Mutating a minibinder against an Arthrobacter polysaccharide deacetylase

Target, a polysaccharide deacetylase from Arthrobacter sp. Hiyo8 (possibly one domain of it): MSTGHSYSLRAWYQSTAKTQFEVYYRNKLGTWTYWTASPWFAANTSYEQAIWDTPPVPAGAEAISFGLNLFSDGQLATDDYEMYDTVGAPSP

Starting minibinder, 89 residues: MELKFKIEDGKKYIIDVRFDKDKDKDKDKTIRIELNKDGDDDDPNTIIIRIPPGSSATAKIKIDGDTVTLTLESSSEDVSVSVQQVFPL

Computed backbone of the complex, before any changes:
């Protein structure tokens, strides 16, 4: 398992409001715990790729869950989620 | 709270979620809804909604092929919704 590694998170988005990655991790017992969030990405009018590298993954995590959030009234469209270990992550 | 659905590839889905004020005070602030395509546990989509106590919100999640669209209307700026994917480590 690659705990202690950081991961490059990527998703394409178009949103009427600012958005950010929210990230949860799952432990061996199947429990999901909120972990972290990225800085904000700006609202836009066409798809753009959001890219953010996480801090090191907490010990005991077996999976992560991430996505872009919508905090304000509005609309968010997302597509093509990707995650890479930063040891081998491709350039943006 | 956690809910699980199975969904089919190639189908369009609209999921409407509504939360009223003054619901049970034991209600979690995080709701996780898992959407599994064709029983594939390795790549489920998950809807996560975070609702502070005393808030109301309506979220619509439209799934149309590979594109997911979220619409949010809420009583406060502290309600959030996201559609997430799960990645094994």
């Amino acid at each position: 398992m690659s705990t202690g590694h950081s991961y490059s998170l990527r998703a394409w988005y178009q949103s009427t409001a600012k958005t950010q990655f929210e990230v949860y991790y799952r432990n061996k017992l199947g429990t999901w715990t909120y972990w972290t969030a990225s800085p904000w990405f700006a609202a836009n009018t066409s798809y753009e790729q959001a890219i953010w590298d996480t801090p090191p993954v907490p010990a005991g995590a077996e999976a992560i869950s991430f996505g872009l959030n919508l905090f304000s009234d509005g609309q968010l469209a997302t597509d093509d989620y990707e995650m890479y270990d930063t040891v081998g992550a491709p350039s943006p | 709270m956690e809910l699980k659905f199975k969904i089919e590839d190639g189908k369009k889905y609209i999921i409407d979620v509504r939360f009223d004020k003054d619901k049970d005070k034991d209600k979690d602030k995080t709701i996780r809804i898992e959407l599994n395509k064709d029983g594939d546990d390795d790549d489920p989509n998950t809807i996560i909604i975070r609702i502070p106590p005393g808030s109301s919100a309506t979220a619509k999640i439209k799934i149309d092929g590979d594109t997911v669209t979220l619409t949010l209307e809420s009583s406060s700026e502290d309600v959030s919704v996201s559609v997430q994917q799960v990645f094994p480590l």

The site is mostly beta strand. The binder's sixth strand pairs with the target's backbone from Gly74 to Thr78, and its seventh runs along target Glu62 to Leu70, ending with binder Leu89 among Tyr7, Val57 and Ile64. All structures and effects here are computed, by comparing predicted interfaces, and none is measured. Each candidate is made from, and compared with, the best design so far, the incumbent.

The first candidate combines T67K and L72R, both in the sixth strand, and predicted binding is essentially unchanged. Lys67 rests against target Asp79, which the threonine only grazed. Binder Leu72 lay against target Leu70 and Phe71; the arginine keeps the Leu70 contact, hydrogen bonds to the loop backbone and forms a salt bridge with Asp73. These attractive contacts bring no net gain, so the starting design stays.

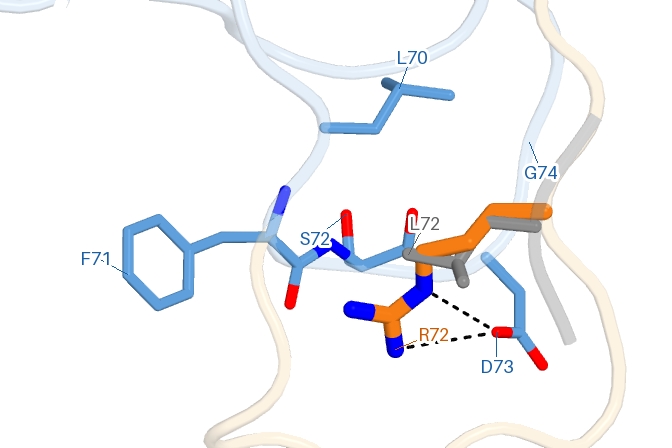
L72R beside target Leu70, Phe71, Ser72, Asp73 and Gly74, with the old side chain gray, the new one orange and target residues blue. Each close-up shows one of several predicted models, with close polar atoms joined by dashes; the text counts only contacts that most of the models share.

Pairing L72R with S82A also leaves predicted affinity about where it was. Ala82, in the seventh strand, touches target Asn69 as the serine did, but Arg72 now has no lasting contact. The pose shifts, with binder Glu2 pairing with target Gly74 and binder Val68 losing its bond to Thr78. The arginine's salt bridge is evidently not dependable.

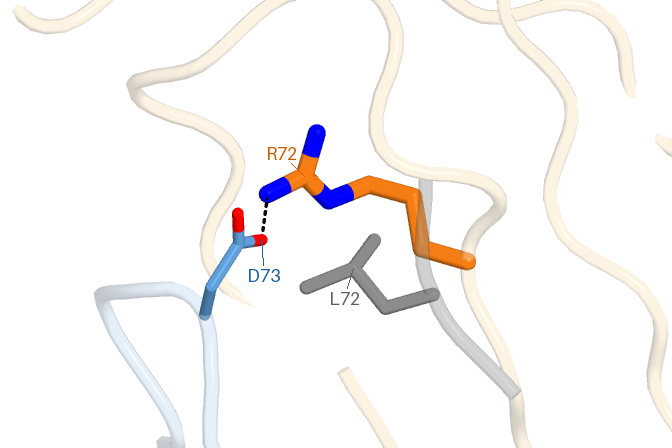
L72R and target Asp73, with the old binder laid onto the new pose.

T67K alone is expected to enhance affinity, and it becomes the incumbent. The lysine again reaches target Asp79. Binder Asp66 now sits near target Asp79 and Asp80, so a positive charge plausibly suits this acidic spot, although no salt bridge appears. Comparison with the first candidate suggests that L72R cancels this benefit.

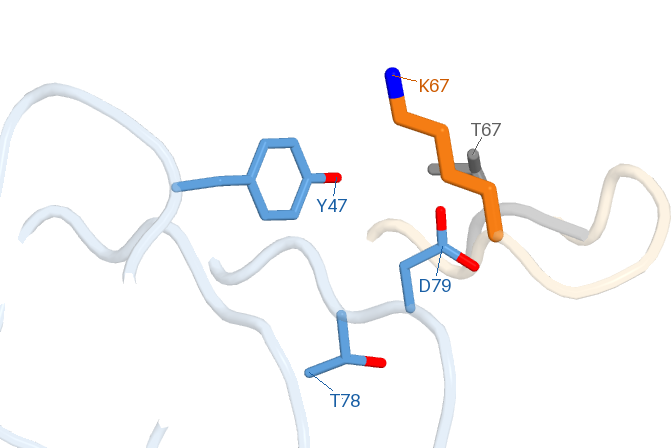
T67K with target Tyr47, Thr78 and Asp79.

With S82A by itself, the calculation shows no real preference. Either side chain lies against target Asn69, while binder Leu72 slips off target Phe71. The serine hydroxyl seems dispensable in this background, but the incumbent keeps it.

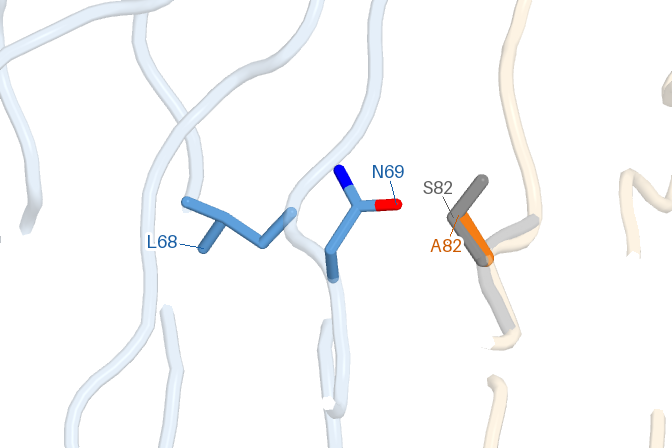
S82A next to target Leu68 and Asn69.

L70T together with L72R is disfavored. Binder Thr70 keeps the backbone bond to target Leu76 but loses the leucine's side-chain contact with it, and Arg72 again bridges to Asp73. Since the arginine already looks costly alongside Lys67, the threonine's share is unclear.

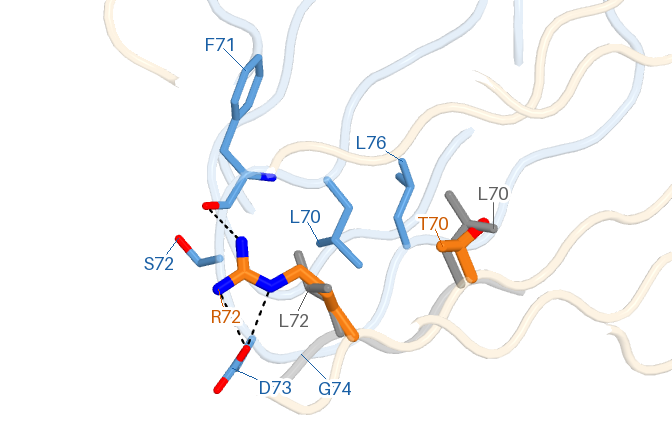
L72R and L70T with target Leu70, the Phe71 to Gly74 stretch and Leu76.

For S74G, in the loop after the sixth strand, predicted binding is reduced. The serine's backbone hydrogen bonded to target Asp73, whereas the glycine makes no consistent contact. The pose moves and binder Ile48 leaves target Tyr24. Glycine's flexibility may loosen a loop that helps position the binder.

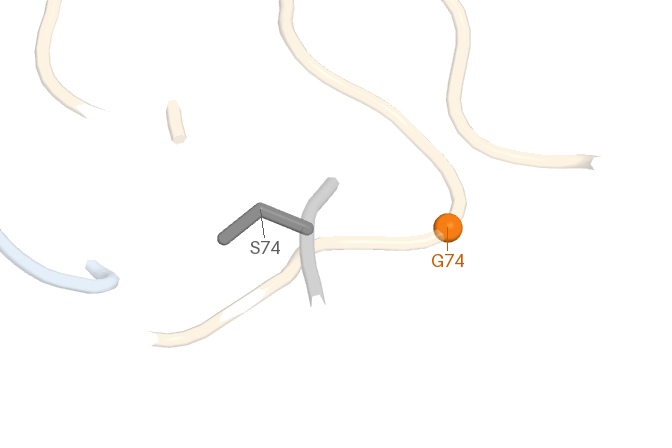
S74G, with the old binder laid onto the new pose and no target residue near enough to draw.

The combination of K67F and L89Q is expected to reduce affinity. Phe67 gives up the contact with target Asp79. At the binder's C terminus, Leu89 nestled among target Tyr7, Val57, Ala61, Ala63 and Ile64 and paired with the backbone of Glu62; glutamine abandons all this and touches only target Met1. A polar amide seems ill suited to that hydrophobic pocket, though either mutation could account for the decline.

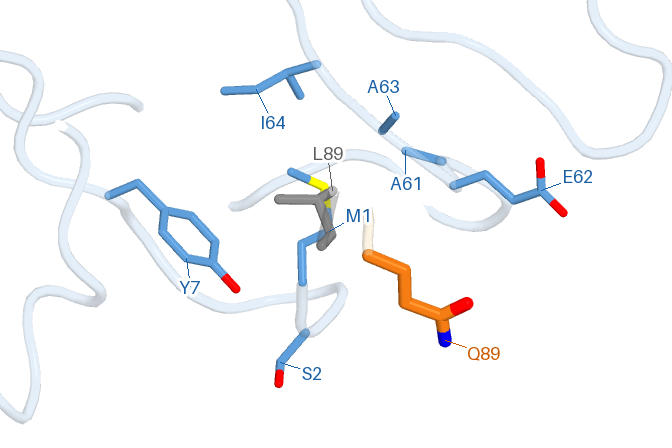
L89Q with target Met1, Ser2, Tyr7 and Ala61 to Ile64.

V68I with E77Y also lowers predicted binding. Ile68 preserves the valine's backbone bond to target Thr78 and adds nothing. Binder Glu77, in a loop, touched target Ser72, and the tyrosine finds no regular partner. That lost contact is the visible difference, but the two effects cannot be separated.

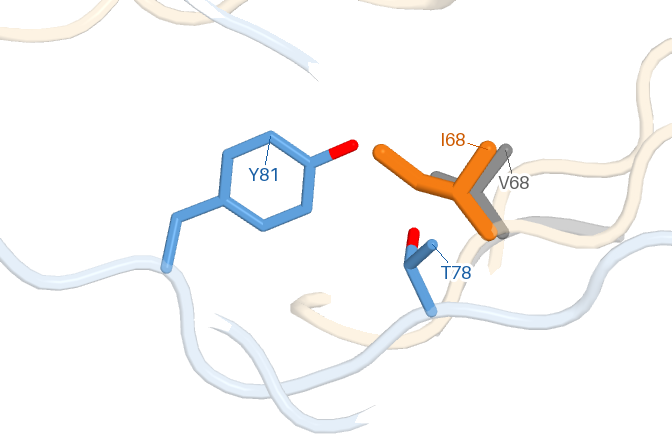
V68I near target Thr78 and Tyr81.

Q84T, in the seventh strand, is neutral in the calculation. The glutamine reached the backbone of target Glu22 and the ring of Tyr24. Threonine is too short for either, yet still hydrogen bonds to Ser65 and lies against Phe66 and Gly67. Those nearer contacts may be enough. The incumbent retains Gln84.

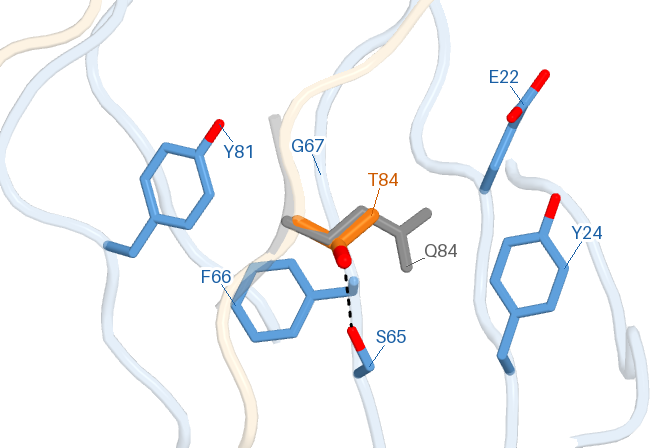
Q84T among target Glu22, Tyr24, Ser65, Phe66, Gly67 and Tyr81.

With L70Q and P88E, predicted binding is improved, and both mutations pass into the new incumbent. Binder Gln70 keeps the backbone bond to target Leu76 while giving up the leucine's hydrophobic contacts. Pro88 hardly met the target, whereas Glu88 forms a salt bridge with Arg26. Elsewhere, binder Glu34 gains a hydrogen bond to target Trp32, Pro44 meets Tyr81, and Ser75 bonds to Asp73. The charge pair is a tempting explanation, but neither mutation is tested alone.

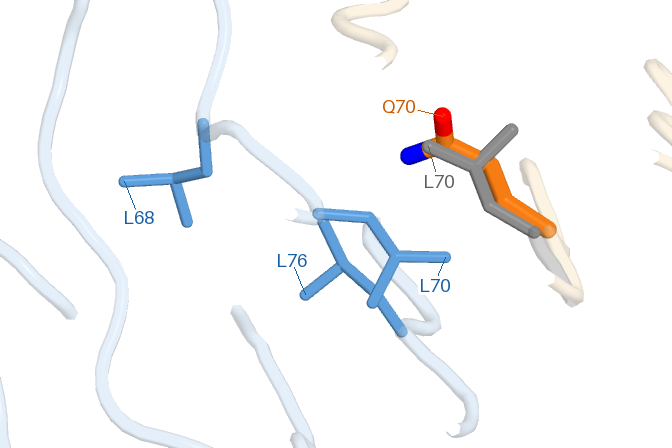
L70Q with target Leu68, Leu70 and Leu76.

Adding Q70W and Q85A makes little difference to expected affinity, and neither is kept. The tryptophan spreads over target Leu70, Leu76 and Thr78. Ala85, in the seventh strand, retains the glutamine's backbone bond to target Phe66 and its contact with Tyr81. Either the extra hydrophobic coverage is worth little or the alanine offsets it.

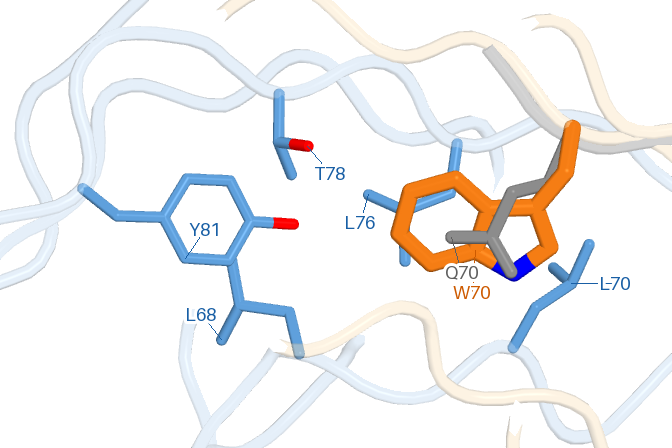
Q70W against target Leu68, Leu70, Leu76, Thr78 and Tyr81.

The calculation disfavors S80T plus E88Q. Thr80, in the seventh strand, touches target Phe71 just as serine did. Gln88 still reaches target Arg26, but through a neutral hydrogen bond in place of the salt bridge, and the recently gained contacts of binder Glu34, Pro44 and Ser75 with Trp32, Tyr81 and the Asp73 loop weaken or vanish. This fits a preference for negative charge at position 88, with Thr80 as a possible contributor.

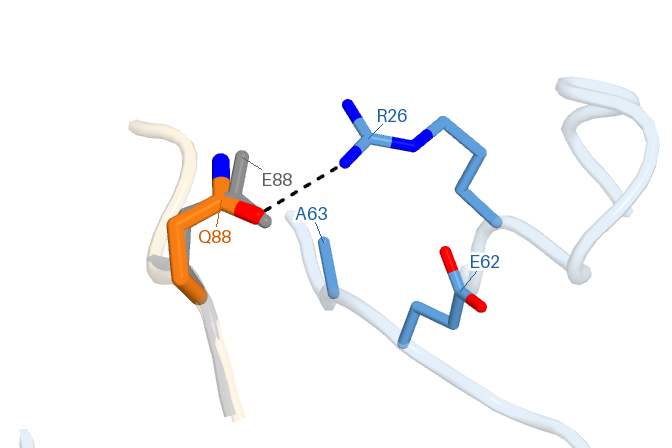
E88Q with target Arg26, Glu62 and Ala63.

T71K and L72F, neighbors in the sixth strand, together reduce predicted affinity. Lys71 lies against target Gln75 as threonine did. Phe72 keeps the leucine's contacts and adds target Phe71, but binder Ser75 loses its hydrogen bonds to Asp73. The larger side chains may disturb the adjoining loop.

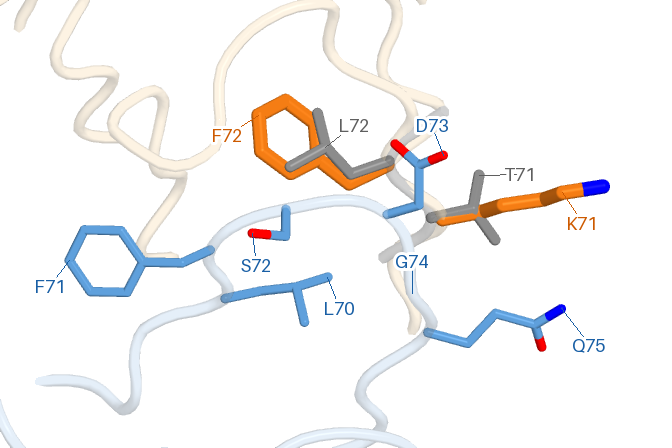
L72F and T71K along target Leu70 to Gln75.

Predicted binding drops with the loop mutation P44S. Proline's ring sat against target Tyr81, and serine does not stay in contact. Binder Phe87 also comes off Tyr81, and Glu34 loses its bond to target Trp32. Proline probably supplies both a small nonpolar surface and a useful loop shape.

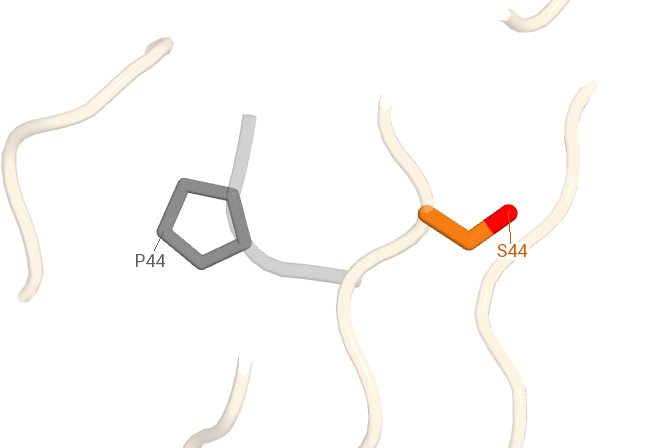
P44S, with the old binder laid onto the new pose and no target residue within drawing range.

Q85P with L89A is expected to reduce affinity greatly. Pro85 retains a backbone bond to target Phe66 and the Tyr81 contact, although proline has no amide hydrogen and generally fits strands poorly. Ala89 leaves the pocket around target Tyr7, Val57 and Ile64, loses the Glu62 pairing and settles on target Met1, much as Gln89 did. An empty pocket and a strained strand could both contribute.

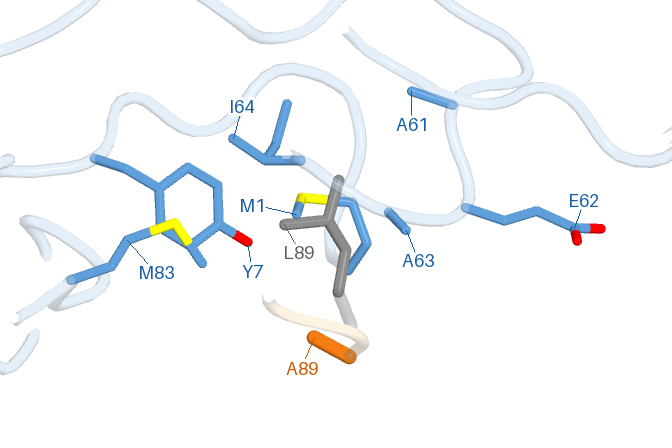
L89A with target Met1, Tyr7, Ala61 to Ile64 and Met83.

The two loop mutations P44I and S74L are strongly disfavored. Ile44, like Ser44, fails to hold target Tyr81, so hydrophobicity alone does not seem to replace proline. Leu74 keeps the backbone bond to target Asp73 but places a greasy side chain near that charge. Binder Arg32 and Glu34 also lose their hydrogen bonds to target Ser65 and Trp32. The contacts do not fully explain a loss this large.

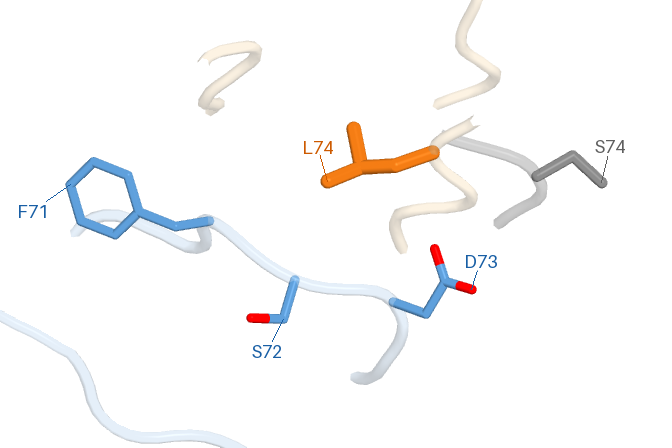
S74L beside target Phe71, Ser72 and Asp73.

For R32F, in the third strand, the prediction is weaker binding. The arginine lay against target Trp32 and hydrogen bonded to Ser65. Phenylalanine does neither and touches Tyr24 instead, while binder Glu34 loses its bond to the tryptophan. Arginine likely fits because it can both cover an aromatic ring and donate a hydrogen bond.

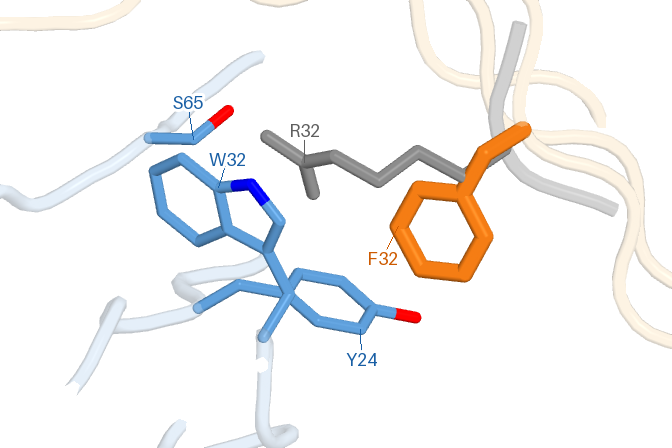
R32F with target Tyr24, Trp32 and Ser65.

I48F combined with D66E reduces predicted binding as well. Phe48, in the fourth strand, meets target Tyr24 as isoleucine did. Glu66, in a loop, remains near target Asp79 and Asp80 and now touches the latter, which may sharpen the repulsion. The hydrogen bonds from binder Arg32 and Glu34 disappear too, so the cause is not isolated.

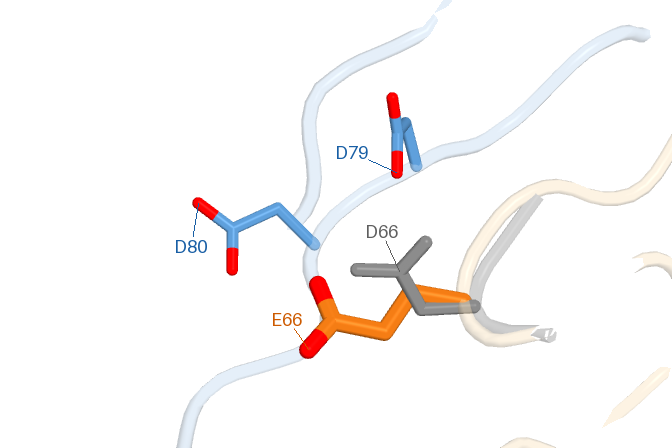
D66E facing target Asp79 and Asp80.

Q70V is disfavored by the calculation. Valine makes the same backbone bond to target Leu76 as glutamine, so local contacts do not explain the result. Farther away, binder Arg32 lets go of target Trp32 and Ser65, and Glu34 loses its hydrogen bond to that tryptophan.

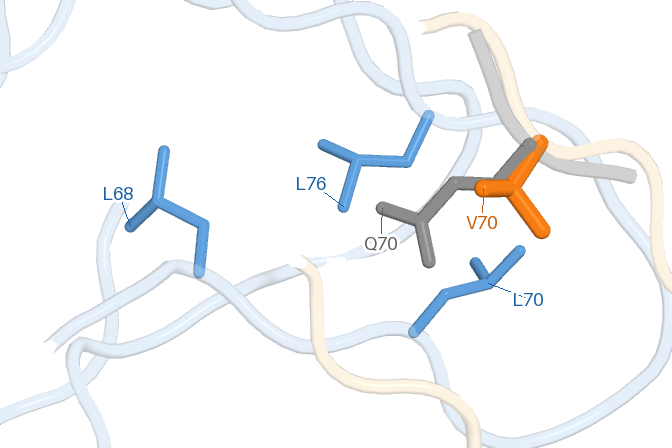
Q70V with target Leu68, Leu70 and Leu76.

The best design overall carries T67K, L70Q and P88E. It has a confidently modelled interface and is predicted to bind far better than the start.

Its sequence is: MELKFKIEDGKKYIIDVRFDKDKDKDKDKTIRIELNKDGDDDDPNTIIIRIPPGSSATAKIKIDGDKVTQTLESSSEDVSVSVQQVFEL

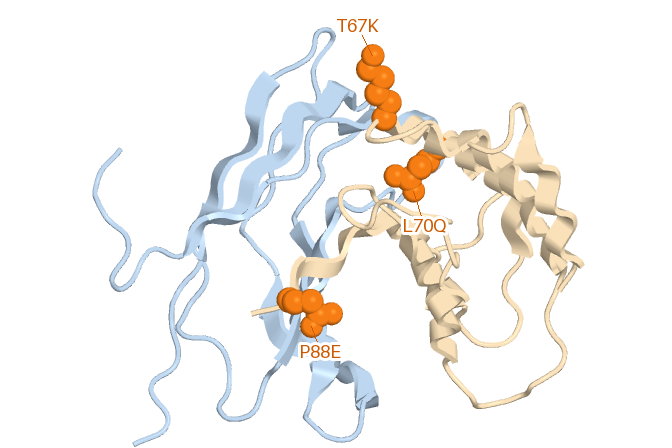
The final complex, with the target pale blue, the binder pale orange and the side chains that differ from the start as orange spheres.

The predictions favor a binder that keeps both strand pairings, through positions 68, 70 and 72 on one side and 81, 85, 87 and 89 on the other. Around that framework they favor lysine at 67 beside target Asp79, glutamate at 88 opposite Arg26, and leucine at 89 in the hydrophobic pocket, though the evidence for the last two comes from paired mutations. Binder Arg32 against target Trp32, Pro44 against Tyr81 and Ser74 beside Asp73 are worth preserving. Phe87, which covers target Phe66, Tyr81 and Met83, is never varied. Glutamine at 70 is preferred to valine, and leucine remains the choice at 72, while alanine at 82 and threonine at 84 appear tolerated.

The calculations argue against a small or polar residue at 89, against glycine at 74 and against replacing Pro44. More tentatively, they discourage proline at 85, leucine at 74 and a longer acid near target Asp79 and Asp80. An added salt bridge or aromatic contact, as at position 72, does not by itself ensure better predicted binding.